Biochemist: An aspartate sits among prolines in a loop of our target, a muconolactone isomerase domain-containing protein from Burkholderiaceae.

The target sequence is: MQFLVLVSRTTPAPQDPPTATEREAESELIRHLYLEGIVRQIWLRGDGGAAILAESGDAQSLVEAFSALPLVKSGFLQAPQVIALKPYSGFGPRTGG

The starting 68-residue minibinder is: SELAEEIEQAILTIRQLEKRIRELEREIAEGKKKGAPDEEIMRLRRQLDRIKQRYDQLKQILKEKLAQ

Backbone model:
């Protein structure tokens, strides 16, 4: 099952920027989730943060996984939003034909 | 329904925020016992304050959704 996971930057920006250790740990967790097939694609958002195409059996496991991101734990990023995705049917054949 | 999904997502997020609050409170207490630098404690306190603010906001949102 596919989900859109949105991680937004906190506004206003927290006083404390992410440390190098936190940034490295963030990247390593994202890499791990990618290799496990949970993260399929990730984009950096123009407004700060990330948009993630994720695969999972349920939303709860994604909330738990992405809440563990170092930048979410520090409050630099907001809590993850997890939105279930369904196939877009508008490209399919018309009924009645 | 859309409202039911919003309520479920809020509950899941609240539980993660509660977990994080407990973790930060423990880290601050342990840091004070070990004599950690004041700057380190204040950095953790700023994180805790921000996470608590989000928790309070989301709990209020959930309360409003449940009243509908």

How do they meet?

Structural biologist: Every structure and outcome here is a computed prediction, with no binding measurements behind it. That aspartate, Asp16, pairs with Arg43 and Arg46 on the binder's second helix, which also meets the target loop around Gly75. The binder's first helix lies against the target helix bearing Val63.

Biochemist: Taking mutations in the binder, is there any binding benefit from Glu5 to Arg with Leu12 to Arg?

Structural biologist: None. They're a large predicted liability. Glu5 has no steady contact, while Leu12 rests against the target's Gln60 and Val63. The mutant can't be placed reliably, so it's only an inference that charge suits that spot poorly.

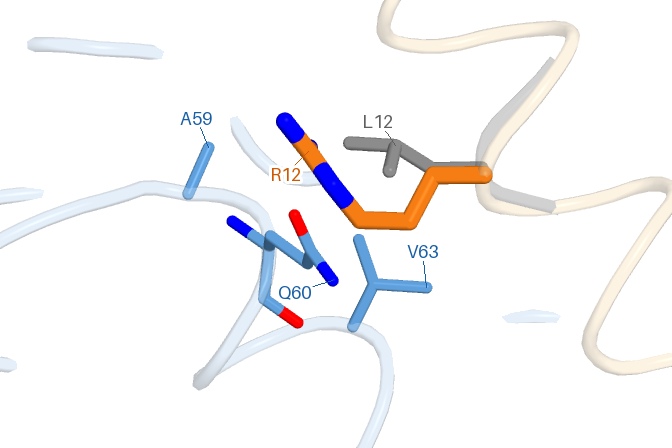
Leu12 to Arg, overlaid on the earlier pose, with the old side chain gray, the new orange, and target Ala59, Gln60 and Val63 blue. Dashes in these pictures mark polar contacts in a single prediction; only those that persist from model to model count as bonds in the text.

Biochemist: Is the Glu23 to Trp mutant predicted to be the better binder?

Structural biologist: No, predicted far worse. Glu23 only grazes the target's Lys73, and no dependable complex emerges with tryptophan. That slight contact doesn't explain so large a drop.

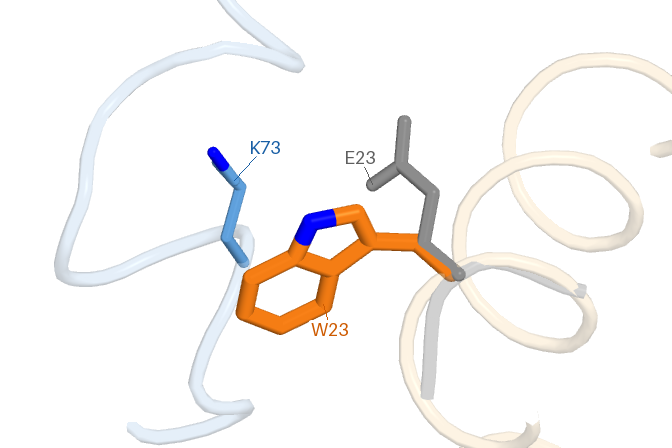
Glu23 to Trp, overlaid on the earlier pose beside target Lys73.

Biochemist: Up, down, or flat: binding after Glu23 to Lys with Arg46 to His?

Structural biologist: Far down in the prediction, with placement uncertain. Arg46 ordinarily touches the target's Gln15 and forms a salt bridge with Asp16. Shorter, mostly neutral histidine may lose that bridge, and Lys23 may repel the target's Lys73.

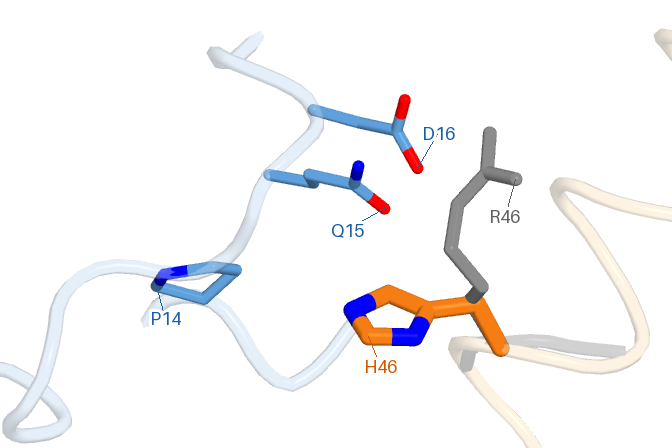
Arg46 to His, overlaid on the earlier pose near target Pro14, Gln15 and Asp16.

Biochemist: Any benefit from Leu12 to Trp with Arg50 to Phe?

Structural biologist: None; predicted binding suffers badly. Leu12 fits against the target's helix, and Arg50 against its Pro14 and Gly75. Rigid rings may fit these spaces poorly, but the new contacts are unresolved.

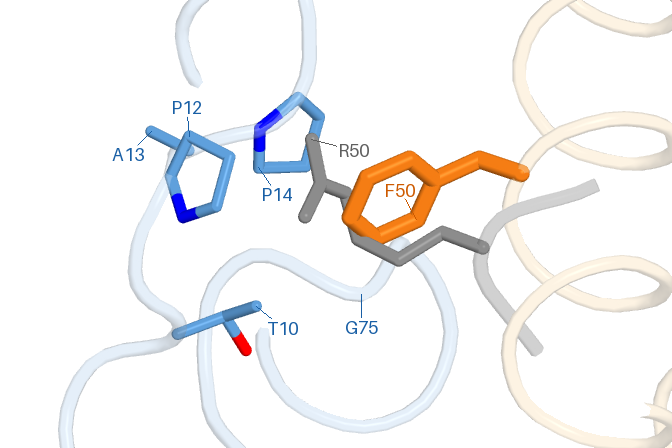
Arg50 to Phe near target Thr10, Pro14 and Gly75.

Biochemist: Does Leu12 to Arg with Arg46 to Leu make a better binder?

Structural biologist: No, predicted much worse, without a clear binding position. The pair puts charge by the target's nonpolar Val63 and removes a charged partner for its Asp16. Either could be responsible.

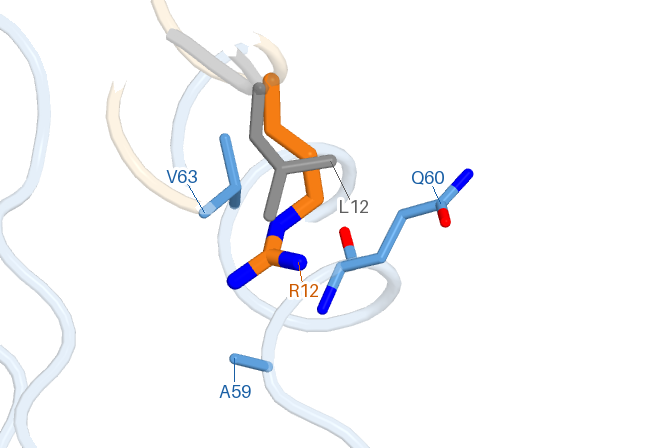
Leu12 to Arg, overlaid on the earlier pose near target Gln60 and Val63.

Biochemist: Up, down, or flat after Arg43 to Ser?

Structural biologist: Sharply down, as modelled. Arg43 forms salt bridges with the target's Asp16 and Glu22 and hydrogen-bonds to its Pro17 backbone. The mutant has no convincing fit, probably because serine lacks both the charge and the reach.

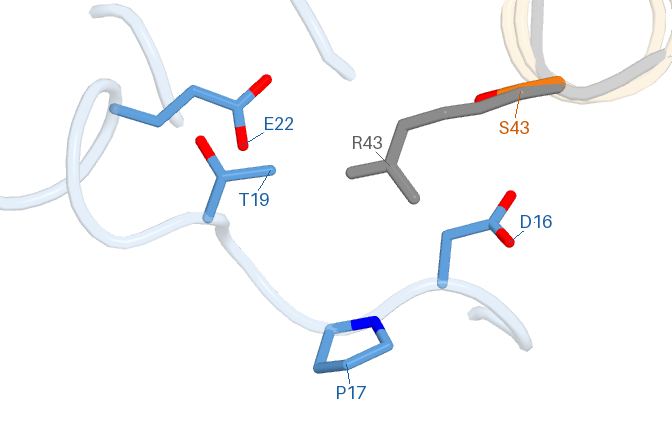
Arg43 to Ser, overlaid on the earlier pose near target Asp16, Pro17 and Glu22.

Biochemist: Any benefit from Leu12 to Arg with Met42 to Phe?

Structural biologist: None. It's a heavy predicted loss, leaving the interface undefined. Met42 has no consistent target contact, so suspicion falls on losing Leu12's packing, though the pair doesn't isolate it.

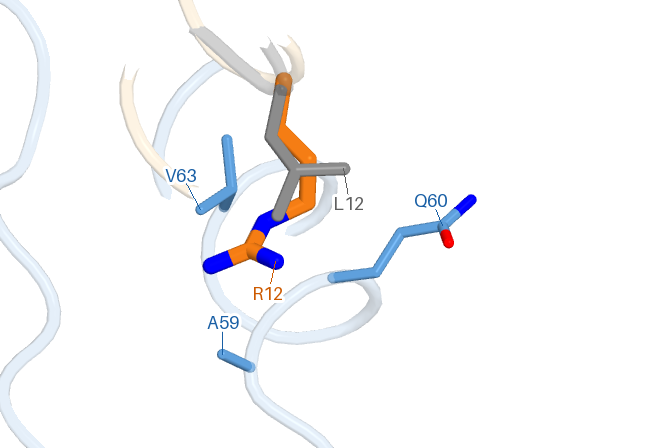
Leu12 to Arg, overlaid on the earlier pose beside target Ala59, Gln60 and Val63.

Biochemist: Is Arg20 to Gln with Gln47 to Glu predicted to bind better?

Structural biologist: No, predicted far worse. Arg20 hydrogen-bonds to the backbone of the target's Lys73 despite their like charges, and Gln47 touches its Ser74. Glutamine might fall short of that backbone, or glutamate's charge might be unwelcome; there's no trustworthy arrangement to decide from.

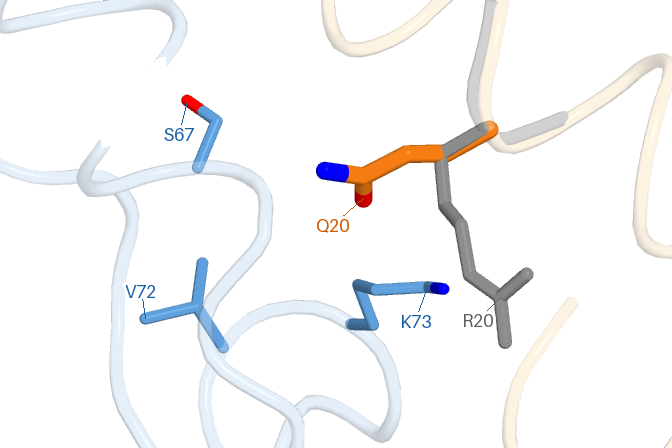
Arg20 to Gln, overlaid on the earlier pose near target Ser67, Val72 and Lys73.

Biochemist: Up, down, or flat after Gln16 to Leu with Gln47 to Met?

Structural biologist: Up, in the prediction. Gln16 lies against the target's Glu64 and Ser67, whereas Leu16 meets Val63 and Glu64. Met47 keeps the contact with target Ser74. The binder's Gln9 also gains contact with Val63, and its Leu12 with Glu64. Better nonpolar packing is a plausible reason, though neither mutation can take sole credit. Both enter the working design.

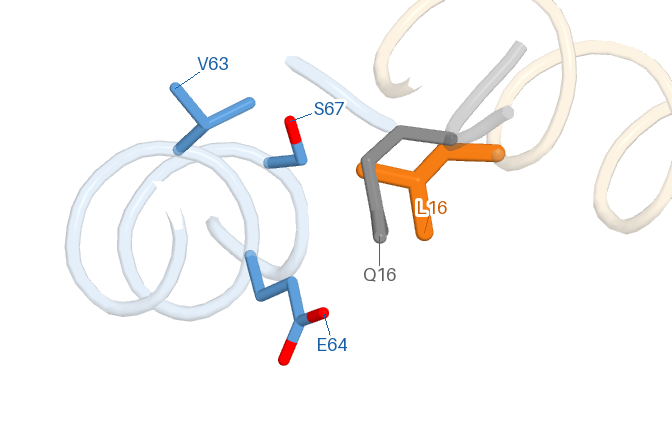
Gln16 to Leu near target Val63, Glu64 and Ser67.

Biochemist: On that working design, any benefit from Leu12 to Arg with Leu16 to Gln?

Structural biologist: None. They're a severe predicted liability. Both leucines covering the target's Val63 become polar, presumably undoing that hydrophobic patch, although the mutant's position is uncertain.

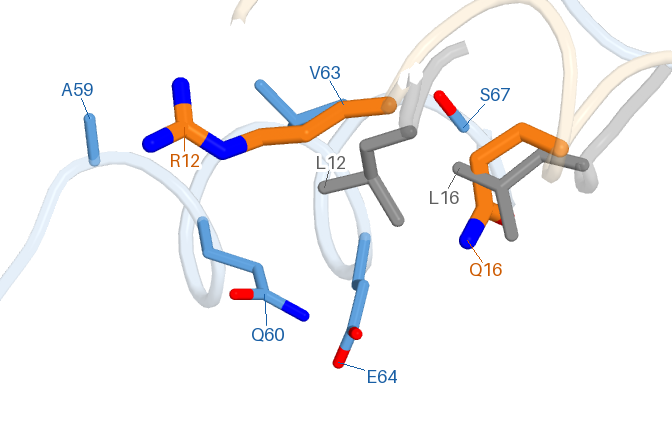
Leu12 to Arg and Leu16 to Gln near target Gln60, Val63 and Glu64.

Biochemist: Is the Ile51 to Trp mutant the better binder?

Structural biologist: No, predicted much worse. Ile51 just brushes the target's Val72, Lys73 and Gly75. Tryptophan yields no reliable complex, perhaps because its bulk holds that loop away. Light contact needn't mean spare room.

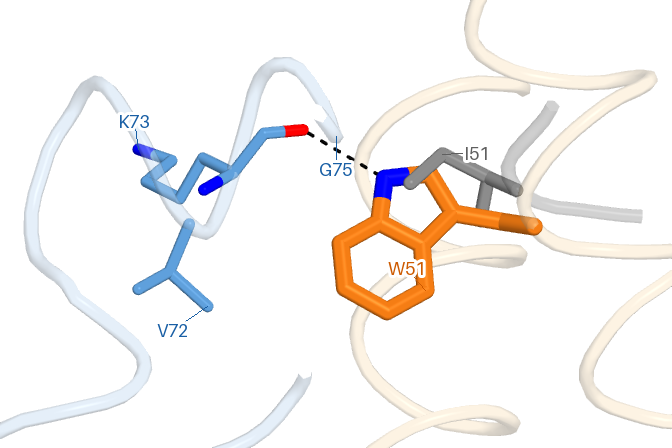
Ile51 to Trp near target Val72, Lys73 and Gly75.

Biochemist: Up, down, or flat after Met47 to Asn?

Structural biologist: Predicted binding goes steeply down. Met47 leans on the target's Ser74, as glutamine does in the starting design. Asparagine's contacts are unclear, but it's shorter than either and may not reach.

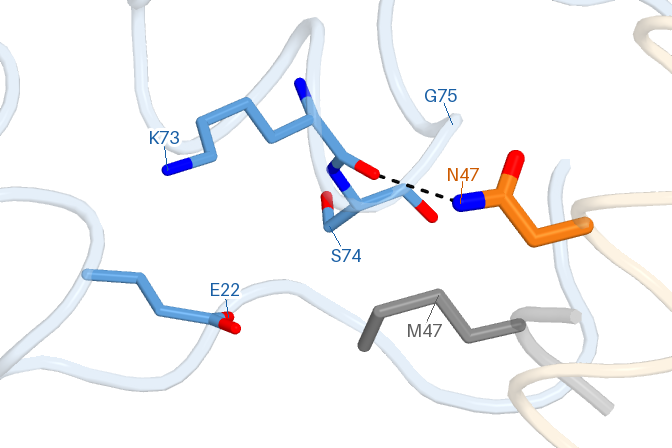
Met47 to Asn near target Glu22, Lys73, Ser74 and Gly75.

Biochemist: Any benefit from Leu16 to Asn?

Structural biologist: None; the computed penalty is large, and the binder finds no definite seat. Leu16 covers the target's Val63 and Glu64. Asparagine offers neither leucine's nonpolar surface nor glutamine's length, which probably matters here.

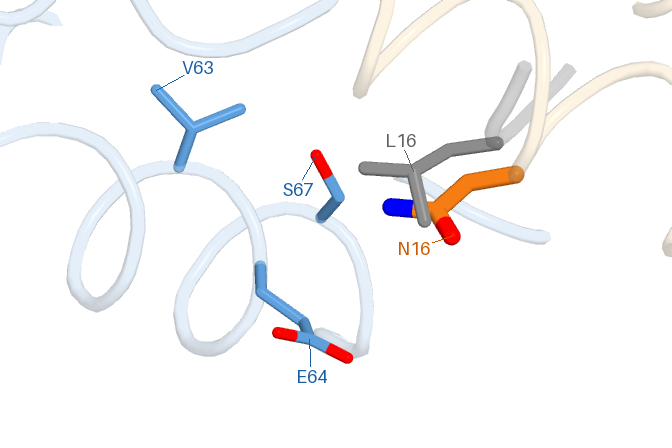
Leu16 to Asn near target Val63, Glu64 and Ser67.

Biochemist: Is Arg50 to Thr with Arg54 to Phe predicted to bind better?

Structural biologist: No, predicted far worse. In the working design, Arg50 touches the target's Pro14 and hydrogen-bonds to its Ser74 backbone. Arg54 bonds to target Thr10 and the backbone of Gly75 and Leu77. Threonine is short and phenylalanine's ring can't make those bonds, so lost anchoring seems likely, though the new geometry is unresolved.

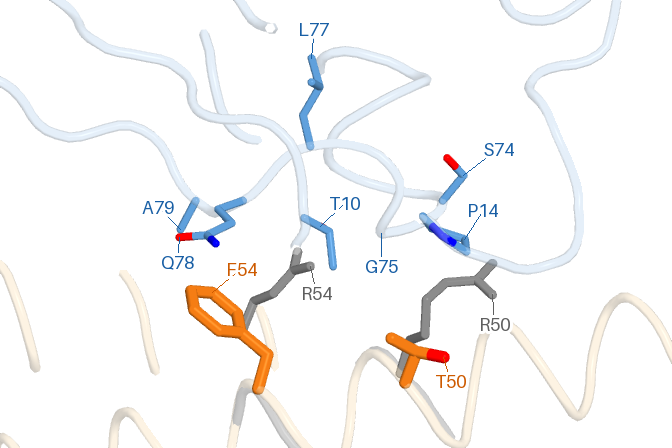
Arg50 to Thr and Arg54 to Phe, overlaid on the earlier pose near target Thr10, Pro14, Ser74, Gly75 and Leu77.

Biochemist: Up, down, or flat after Glu8 to Arg with Gln9 to Glu?

Structural biologist: Far down, as modelled, with no assured placement. Glu8 only skims the target's Gln60, but Gln9 touches its Val63 and Val82 and hydrogen-bonds to the Val82 backbone. Charged glutamate can't donate a hydrogen bond, which may be the trouble, though Arg8 could contribute.

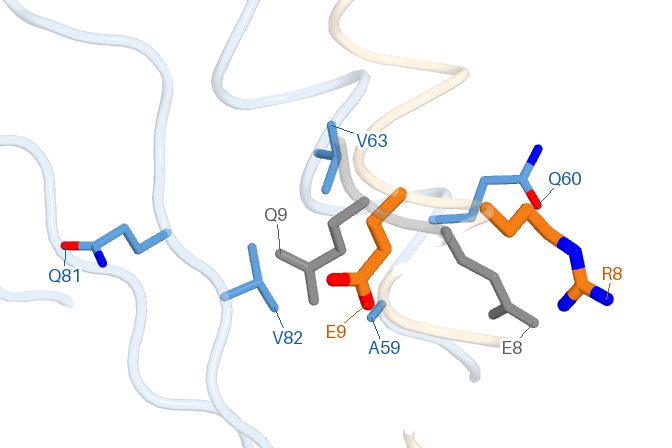
Glu8 to Arg and Gln9 to Glu near target Gln60, Val63 and Val82.

Biochemist: Any benefit from Arg54 to Gln?

Structural biologist: Yes, a predicted benefit. Arginine's hydrogen bonds to the target's Thr10 and Gly75 go, but glutamine keeps the Leu77 backbone bond and the Gln78 contact, and adds a bond to the Ala79 backbone. An amide both donates and accepts, which may suit this stretch of backbone. Elsewhere, binder Arg50 gains a salt bridge with target Asp16, while binder Arg46 loses touch with target Gln15. The working design takes this mutation.

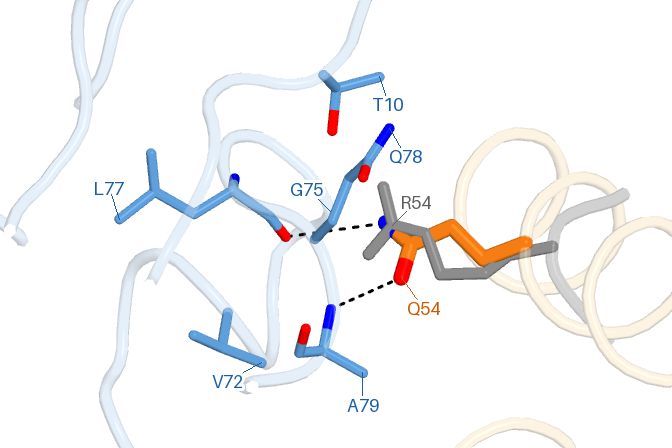
Arg54 to Gln near target Thr10, Gly75, Leu77, Gln78 and Ala79.

Biochemist: Which design ranks best overall?

Structural biologist: The one combining Gln16 to Leu, Gln47 to Met and Arg54 to Gln. It's predicted to bind far better than the start, with a confidently modelled interface.

Its sequence is: SELAEEIEQAILTIRLLEKRIRELEREIAEGKKKGAPDEEIMRLRRMLDRIKQQYDQLKQILKEKLAQ

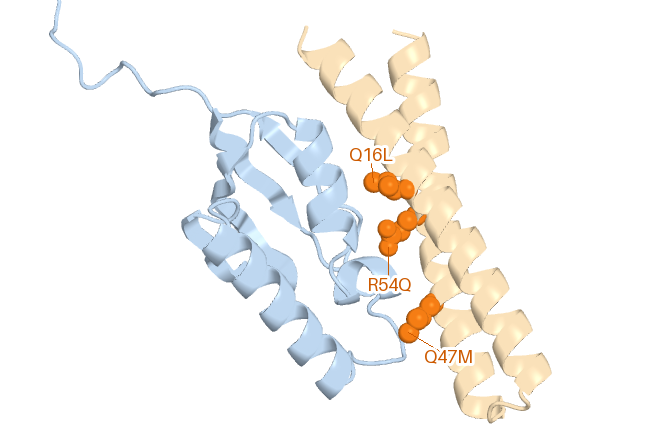
The whole final complex, with the target pale blue, the binder pale orange and side chains that differ from the start as orange spheres.

Biochemist: So what does this target want from a binder?

Structural biologist: On the binder's first helix, the predictions favor leucines at 12 and 16 over the target's Val63, flanked by Gln9 and Arg20 bonding to target backbone. On the second, they favor arginines at 43, 46 and 50 around the target's Asp16, a long uncharged methionine at 47, and glutamine at 54 to pair with loop backbone. Single mutations support the choices at 16, 43, 47 and 54; the others rest on contacts and paired mutations.

They disfavor short polar side chains at 16, 43 and 47, and tryptophan at the lightly touching positions 23 and 51. With less certainty, since these changes only appear in pairs, they also argue against charge or bulk at 12, glutamate at 9 or 47, and aromatic rings at 50 or 54.